Student: The target is an HNH endonuclease signature motif containing protein from Microbacterium, with this sequence: MLSPRNRGDSSATRRASMSSAIPAKVRRAVAERSGGQCERCFSAGPLELHHRKFRSRGGKHTVENLVALCGWGNHTGCHGKAHTDGDGGWSVHSWDNPRHIPVRDDAGRLWWLLPNATRQEVTEPPF

The starting nanobody, numbered sequentially along its chain, is: DVQLVESGGGLVQPGGSLRLSCAASESILSNSIVAWYRQGPGEQRELVAVIVPGDITTYADSVKGRFTISRDNAKNMVYLLMSNLRPEDTAVYYCNRVGADPWGQGTQVTVSS

Here is the predicted structure of the unmutated complex.
């Protein structure tokens, strides 16, 4: 957990706004939600962050849109699967809202990815 | 791979009701995340309603309380019951499994004042 030394000021905010990098607070929140495991297959190997709605489709750096997946690049592991198989909510179209689209893990369970950076198994509407 | 076919659109007066249907040729819908979308004149396509396995549903704010998405797994059908229709609901309505291609032709809903 990062401490109070991580504060934003106008110069730091300006540099961040000129970059398309995922903000550190969002990266940390997704990592905490995942518990260091792939959110689809639960492997404990190295993970990459994947935008369910692609940046090219207007996807944003939000905890509802980002998932931690195993594999590297767009070709291996669950990250690769997300780019080739859109079923299960791991990739969505520009008109989809990630808050309304759950993800399906490899055990067949469905999860809401919530704005408070938690995940909730689908047993009722998320709102 | 599996294309869904929309039907049930038409011309309706404001305040009226209409039920849209979404048919699949195979029993794939029971375990799918299925959604209705719409595209109004000159507008981008937008998400309207989602139904997931277990028949849990969510709705866009603009339709919540007026529209109901439902599923009949025995018939391989998903429905959108639209009530208290407004002119701004005028659109071509599409159904699909979330993330899937291809798309059907859609069904036109026109709400004329």
């Amino acid at each position: 957990m990062l401490s109070p030394r991580n504060r934003g000021d106008s110069s730091a905010t300006r540099r961040a706004s000129m970059s398309s990098a995922i903000p550190a607070k969002v990266r940390r929140a997704v990592a905490e939600r995942s518990g260091g495991q792939c959110e689809r297959c639960f492997s404990a190997g190295p993970l990459e962050l994947h935008h369910r709605k692609f940046r090219s489709r207007g996807g944003k750096h939000t905890v509802e849109n980002l998932v931690a997946l195993c594999g590297w690049g767009n070709h291996t592991g669950c990250h690769g699967k997300a780019h080739t198989d859109g079923d299960g909510g791991w990739s969505v179209h520009s008109w989809d809202n990630p808050r309304h689209i759950p993800v399906r893990d490899d055990a067949g369970r469905l999860w809401w990815l919530l704005p408070n950076a938690t995940r909730q198994e689908v047993t009722e509407p998320p709102f | 791979d599996v294309q869904l076919v929309e039907s049930g659109g038409g011309l309706v007066q404001p305040g009226g009701s209409l039920r849209l249907s979404c048919a699949a040729s195979e029993s794939i819908l029971s375990n799918s995340i299925v959604a209705w979308y719409r595209q109004g004149p000159g507008e981008q396509r937008e998400l309207v309603a989602v139904i997931v396995p277990g028949d849990i549903t969510t709705y866009a704010d603009s339709v919540k309380g007026r529209f109901t998405i439902s599923r009949d797994n025995a018939k391989n059908m998903v429905y959108l019951l639209m009530s208290n229709l407004r002119p701004e609901d005028t659109a071509v309505y599409y159904c699909n499994r979330v993330g899937a291609d291809p798309w059907g032709q859609g069904t036109q809903v026109t709400v004329s004042s």

Tutor: All the structures here are models of the binder with its target, so every outcome is a prediction rather than a measurement.

Student: What does Y59R do to the starting design?

Tutor: Predicted binding is about the same, so the starting design remains the baseline. Binder position 59, in CDR2, only grazes target H100 as either tyrosine or arginine. The new positive charge appears to have no partner there.

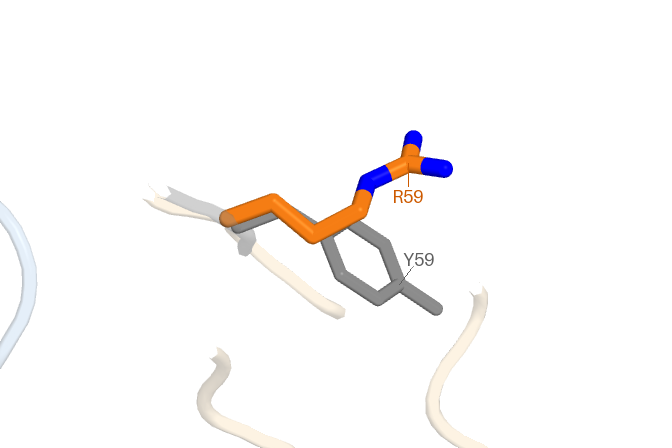
Y59R, with no target residue near enough to draw; close-ups show the old side chain in gray, the new in orange and target residues in blue. Here and below, any dashes link polar atoms that lie close in one sampled model; the text counts only contacts that most of the models share.

Student: How about I56M, also in CDR2?

Tutor: It is a poorer predicted binder, and isoleucine stays. Both side chains lie against the target loop made of V122, T123, E124 and P125, so the contacts alone don't explain the drop. Perhaps the stiffer, branched isoleucine fits this surface better than flexible methionine.

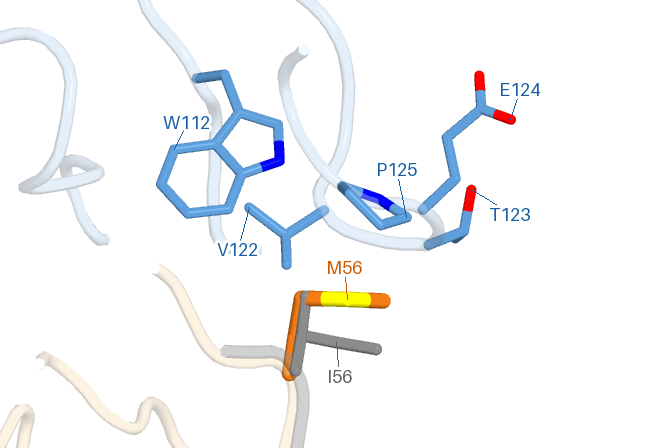
I56M beside target W112, V122, T123, E124 and P125.

Student: What happens with V50I and G99N together?

Tutor: The pair is computed to be strongly unfavorable and is dropped. In CDR2, binder V50 rests on target I101, and isoleucine also reaches target H100. In CDR3, binder G99 hardly meets target G86, S91 and H93, whereas asparagine packs against G86, S91 and V92 and hydrogen bonds to target R57.

Student: What changes around them?

Tutor: Target H100 loses its packing with binder L47 and its hydrogen bond with binder T58. The larger isoleucine may crowd that histidine, but this trial cannot separate the effects of the edits.

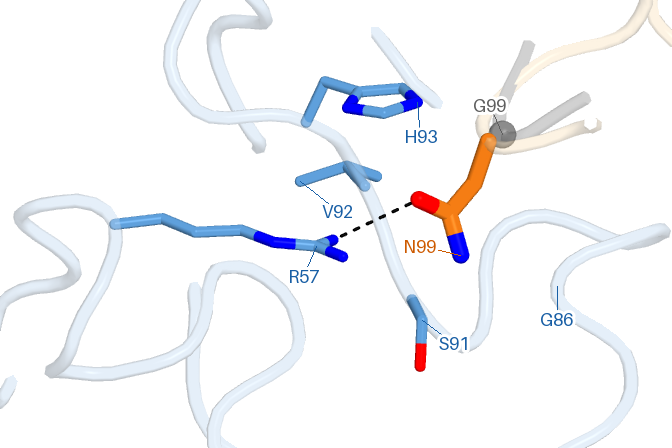
G99N with target R57, G86, S91, V92 and H93.

Student: What comes of N31W in CDR1?

Tutor: Predicted binding is essentially unchanged, and so is the baseline. Binder residue 31 hydrogen bonds to target R104 through its backbone, which tryptophan does just as asparagine does. The large ring adds no steady contact.

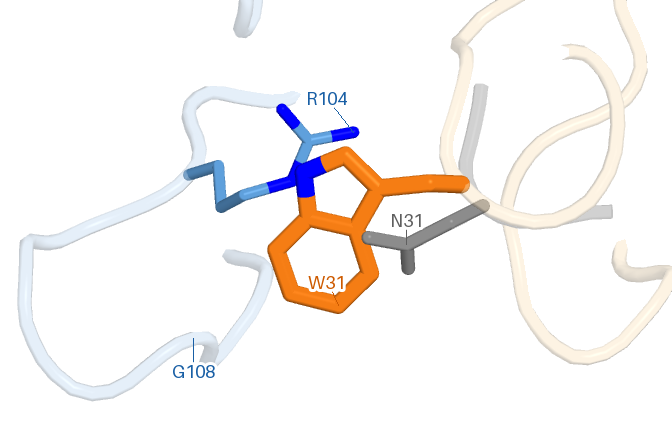
N31W near target R104 and G108.

Student: And N31Y?

Tutor: This edit is computed to be neutral too, so N31 stays. The backbone bond to target R104 persists with tyrosine. That suggests the placement of the main chain matters more here than the side chain it carries.

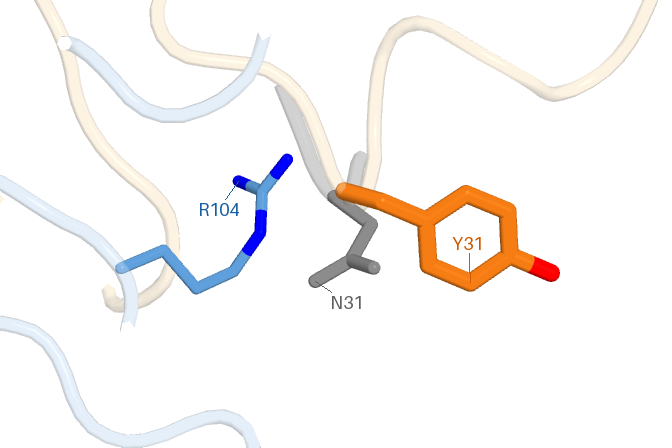
N31Y next to target R104.

Student: How does T57I fare in CDR2?

Tutor: It is computed to be unfavorable and is not kept. Threonine and isoleucine both just brush target P125, so the contacts offer no explanation. Replacing a hydroxyl with a hydrophobic group may be costly where the target does little to bury it.

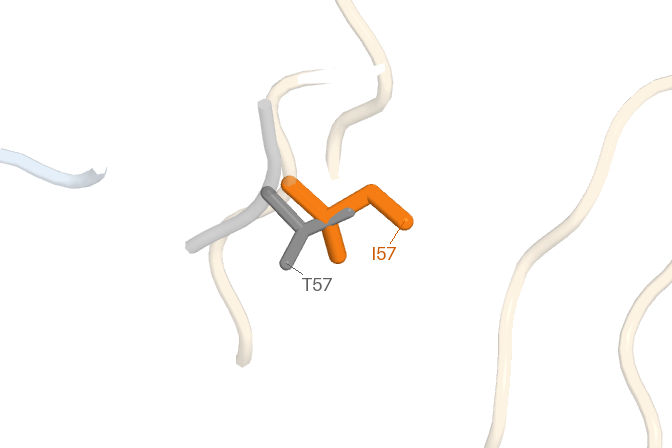
T57I, with no target residue close enough to be drawn.

Student: What about combining Y59V with G99P?

Tutor: That makes a poorer predicted binder, so neither edit goes forward. Valine at binder position 59 stays at the fringe of target H100. Proline at binder position 99 settles against target G86, replacing glycine's faint contacts with G86, S91 and H93. Proline restricts the backbone and might strain CDR3, though the valine could also be responsible.

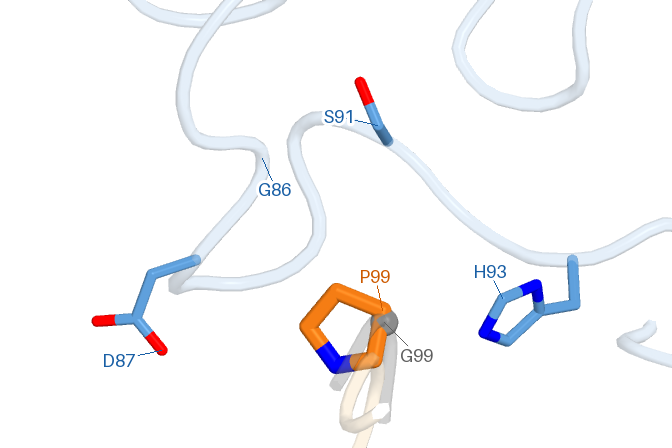
G99P with target G86, D87, S91 and H93.

Student: What do T58Q in CDR2 and D101L in CDR3 do together?

Tutor: They give a much poorer predicted binder and are discarded. The variant has no reliably modeled position on the target, so its contacts can't be read. In the baseline, binder T58 hydrogen bonds to target H100 and packs against target H100, W112 and P126, while binder D101 only skims target H93. A longer glutamine may not fit threonine's niche, but losing the aspartate could also disturb CDR3.

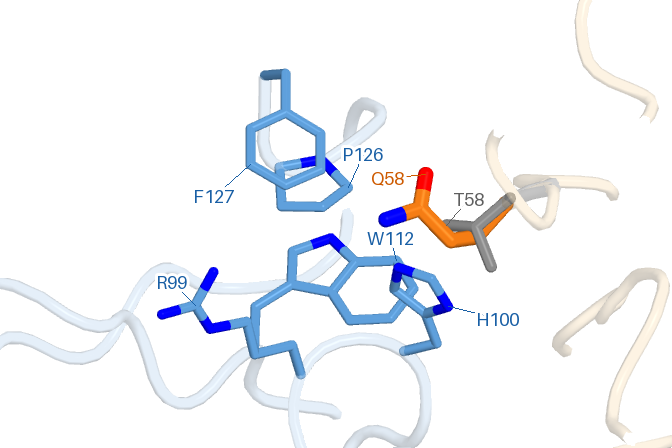
T58Q among target R99, H100, W112, P126 and F127.

Student: What is the outcome of P53R?

Tutor: It is computed to be highly unfavorable, and proline stays. Binder P53, in CDR2, leans on L110 in a target strand, and with arginine the complex has no dependable arrangement. A long, charged side chain probably suits that leucine poorly, especially near target R104. Proline may also help hold the loop's shape.

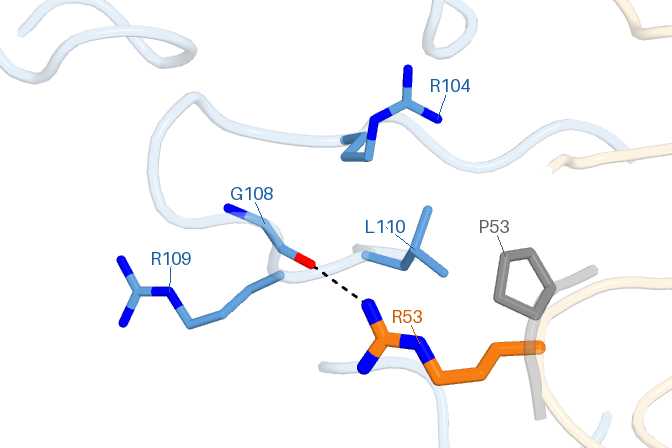
P53R with target R104, G108, R109 and L110.

Student: What does G99I do by itself?

Tutor: The result is a poorer predicted binder, so the baseline holds. Isoleucine turns glycine's glancing contacts into packing against target G86, S91, V92 and H93. More contact is not automatically better: a side chain that branches right beside the backbone may sit awkwardly in this part of CDR3.

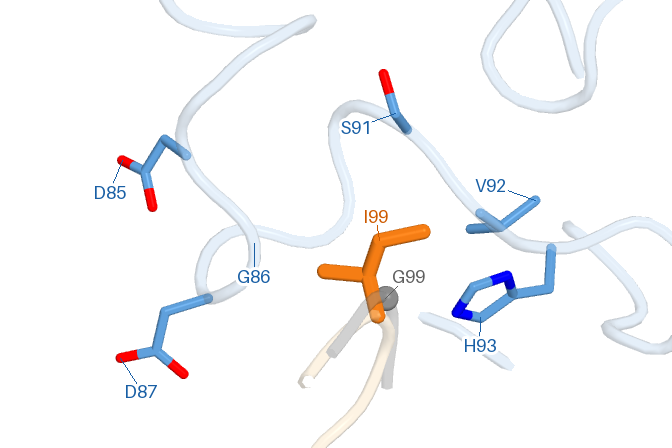
G99I amid target D85, G86, D87, S91, V92 and H93.

Student: And Y59K?

Tutor: Predicted binding shows no real change, and tyrosine is retained. Lysine, like tyrosine and arginine, scarcely reaches target H100. Binder position 59 seems too peripheral for a positive charge to matter.

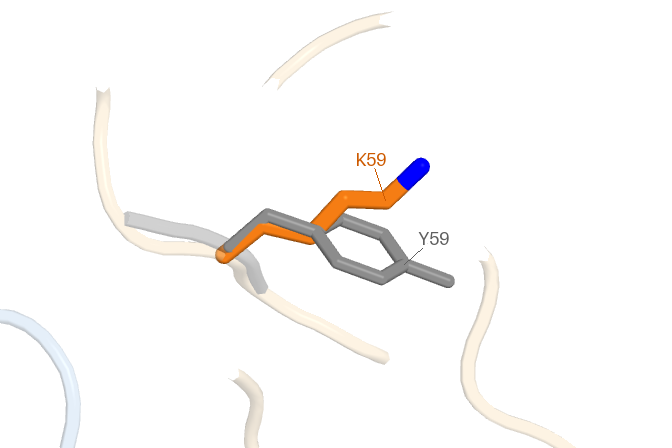
Y59K, with no target residue within drawing range.

Student: How does V98T in CDR3 turn out?

Tutor: This edit is computed to be unfavorable and is left behind. Both residues pack against target I101 and have nearly the same shape, but threonine has a hydroxyl in place of a methyl. The likely cost is pressing a polar group against a hydrophobic side chain with no hydrogen bond to the target in return.

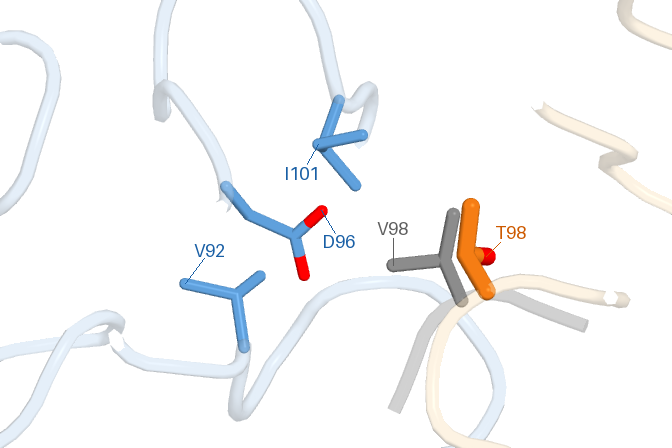
V98T with target V92, D96 and I101.

Student: What about A100K, in the same loop?

Tutor: It is a better predicted binder and becomes the baseline. Binder A100 makes a backbone hydrogen bond to target H93. Lysine gives that up, but forms a salt bridge with target D85 and packs against target D87. Its long, positively charged side chain seems well matched to this acidic patch.

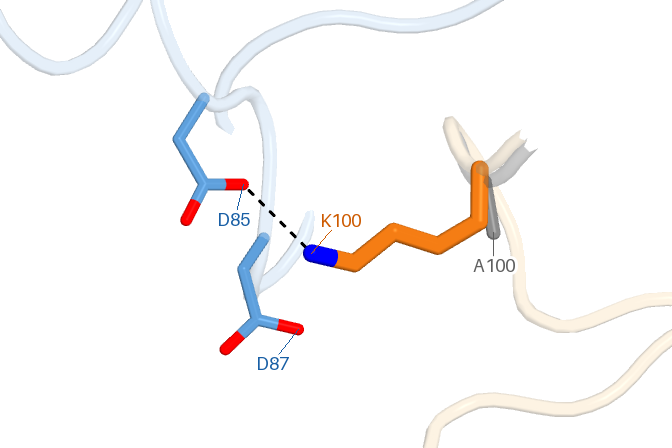
A100K facing target D85 and D87.

Student: With K100 in place, what does I33F do in CDR1?

Tutor: It is computed to be favorable, so the baseline now carries F33 and K100. Isoleucine packs on target G88 and P102. Phenylalanine keeps those and extends to target G89, I101, R104 and L110. The flat, nonpolar ring appears to fill the space between the target's glycine loop and its hydrophobic side chains more completely. Elsewhere, binder K100 gains a salt bridge to target D87, and binder T58 regains its packing on target W112.

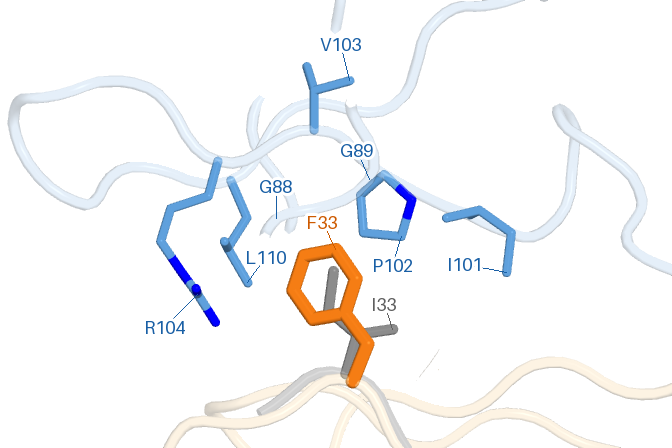
I33F surrounded by target G88, G89, I101, P102, V103, R104 and L110.

Student: How does V50Y compare with that baseline?

Tutor: It is a far poorer predicted binder, so valine stays. Binder V50 sits against target I101, and with tyrosine the nanobody finds no convincing placement. There is probably too little room for a ring. The earlier pair containing V50I fits a size limit here, though it doesn't establish one.

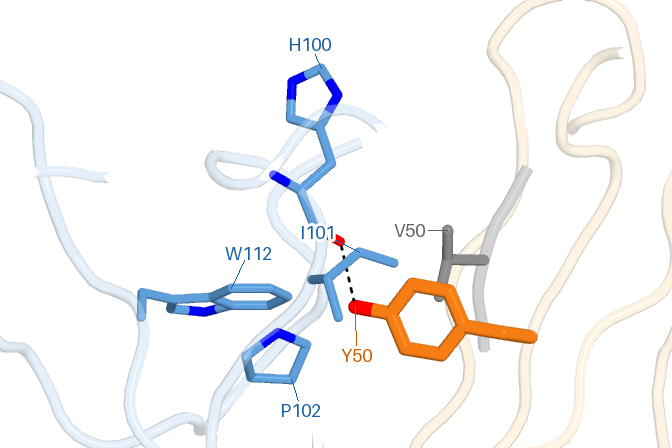
V50Y with target H100, I101, P102 and W112.

Student: What happens with S32P in CDR1?

Tutor: The edit is computed to be strongly unfavorable and is set aside. Proline packs against target R104, which serine only brushes. However, binder N31 loses its backbone hydrogen bond to R104, and binder K100 stops packing on target D87. Proline's ring may bend CDR1 out of the shape that the neighboring bond needs.

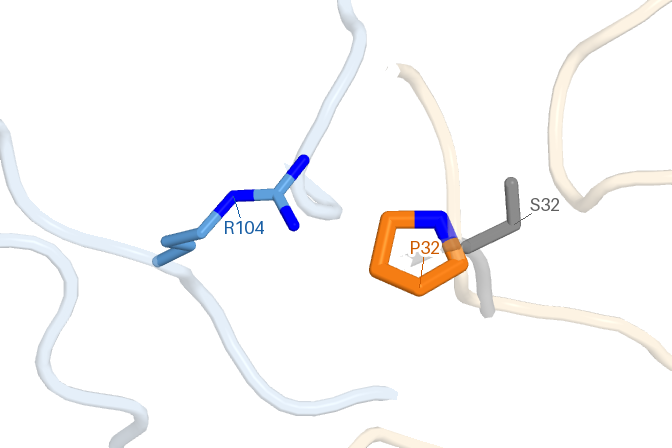
S32P beside target R104.

Student: What do L29F and G99M do as a pair?

Tutor: Together they make a better predicted binder, and both join the baseline. Binder position 29, in CDR1, has no lasting target contact as leucine or phenylalanine. Methionine at binder position 99 packs against target S91, V92 and H93, which glycine barely reaches. Binder K100 loses its salt bridge to target D85 and its packing on D87, but keeps the D87 salt bridge.

Student: How does that square with the other edits at 99?

Tutor: Asparagine, proline and isoleucine all press on target G86, whereas flexible, unbranched methionine does not, so it may follow this loop more comfortably. That is only an inference. The baseline has changed since those trials, and F29 could contribute by shaping CDR1, so neither edit can take the credit alone.

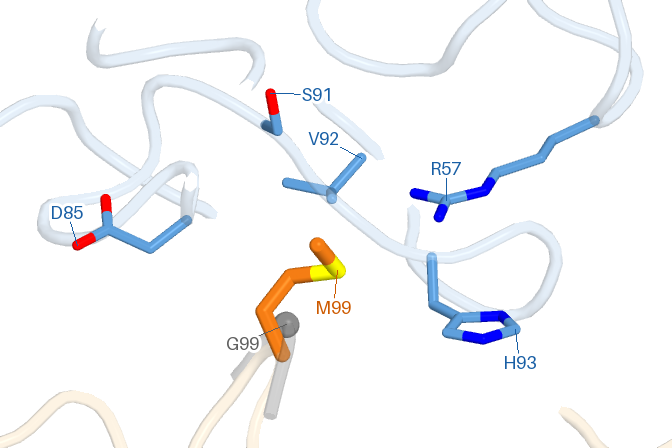
G99M with target R57, D85, S91, V92 and H93.

Student: What does F33Y do?

Tutor: It gives a much poorer predicted binder, so phenylalanine stays. Binder F33 nestles among target G88, G89, I101, P102, R104 and L110, while the tyrosine variant cannot be placed with any certainty. The only addition is a hydroxyl, which suggests a snug site with no room or no bonding partner for it.

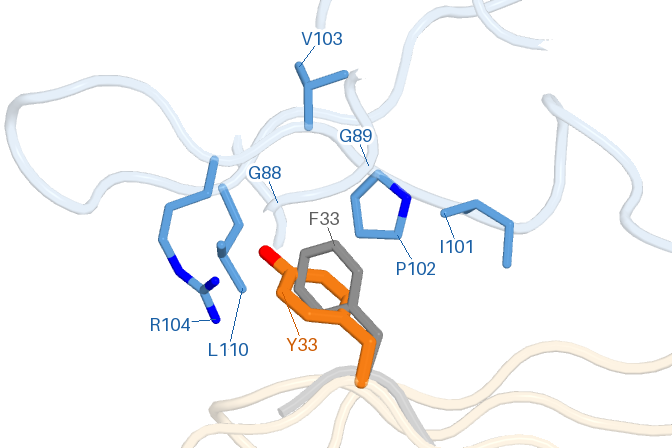
F33Y, laid onto the earlier design's pose, with target G88, G89, I101, P102, V103, R104 and L110.

Student: Which design is best overall?

Tutor: The one carrying L29F, I33F, G99M and A100K. It is a far better predicted binder than the starting design, and its interface is modeled with confidence. Its sequence is: DVQLVESGGGLVQPGGSLRLSCAASESIFSNSFVAWYRQGPGEQRELVAVIVPGDITTYADSVKGRFTISRDNAKNMVYLLMSNLRPEDTAVYYCNRVMKDPWGQGTQVTVSS

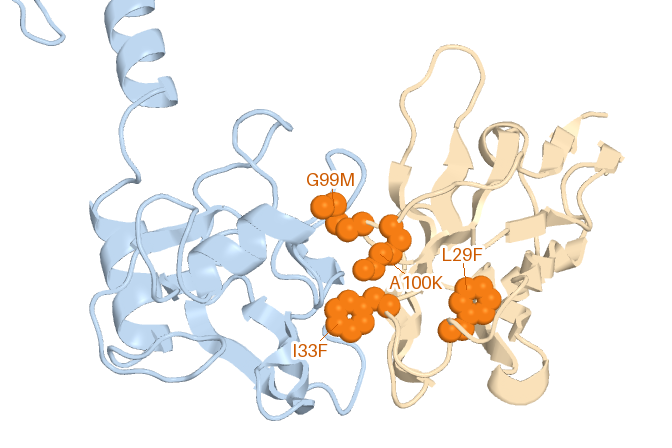
The final complex, with the target pale blue, the binder pale orange and the side chains that differ from the start as orange spheres.

Student: So what does this target want from a binder?

Tutor: The predictions favor closely fitted nonpolar side chains around target I101, P102 and L110: phenylalanine at binder position 33, valine at 50 and 98, and proline at 53. The binder's CDR2 also rests I56 on the target loop from V122 to P125 and hydrogen bonds T58 to target H100. In CDR3, they favor lysine at 100 for the acidic patch at target D85 and D87. Methionine at 99 lies along target S91 to H93, though its support comes only in combination with F29.

The binder's framework matters in the models too. Its Y37, R45 and W103 pack on target W95, its Y37 hydrogen bonds to target D96, and its L47 bonds to W95 backbone to backbone. No trial edits these residues or binder V52, which packs on target P102 and L110, so their preferences are untested.

Student: And what should a design avoid?

Tutor: The predictions argue against an added hydroxyl at binder positions 33 and 98, a bulky ring at 50, arginine at 53, methionine at 56, and isoleucine at 57 or 99. Positions 31 and 59 tolerate the single edits tried, without gain. The models also favor preserving the backbone hydrogen bond from binder N31 to target R104, which means avoiding proline at binder position 32.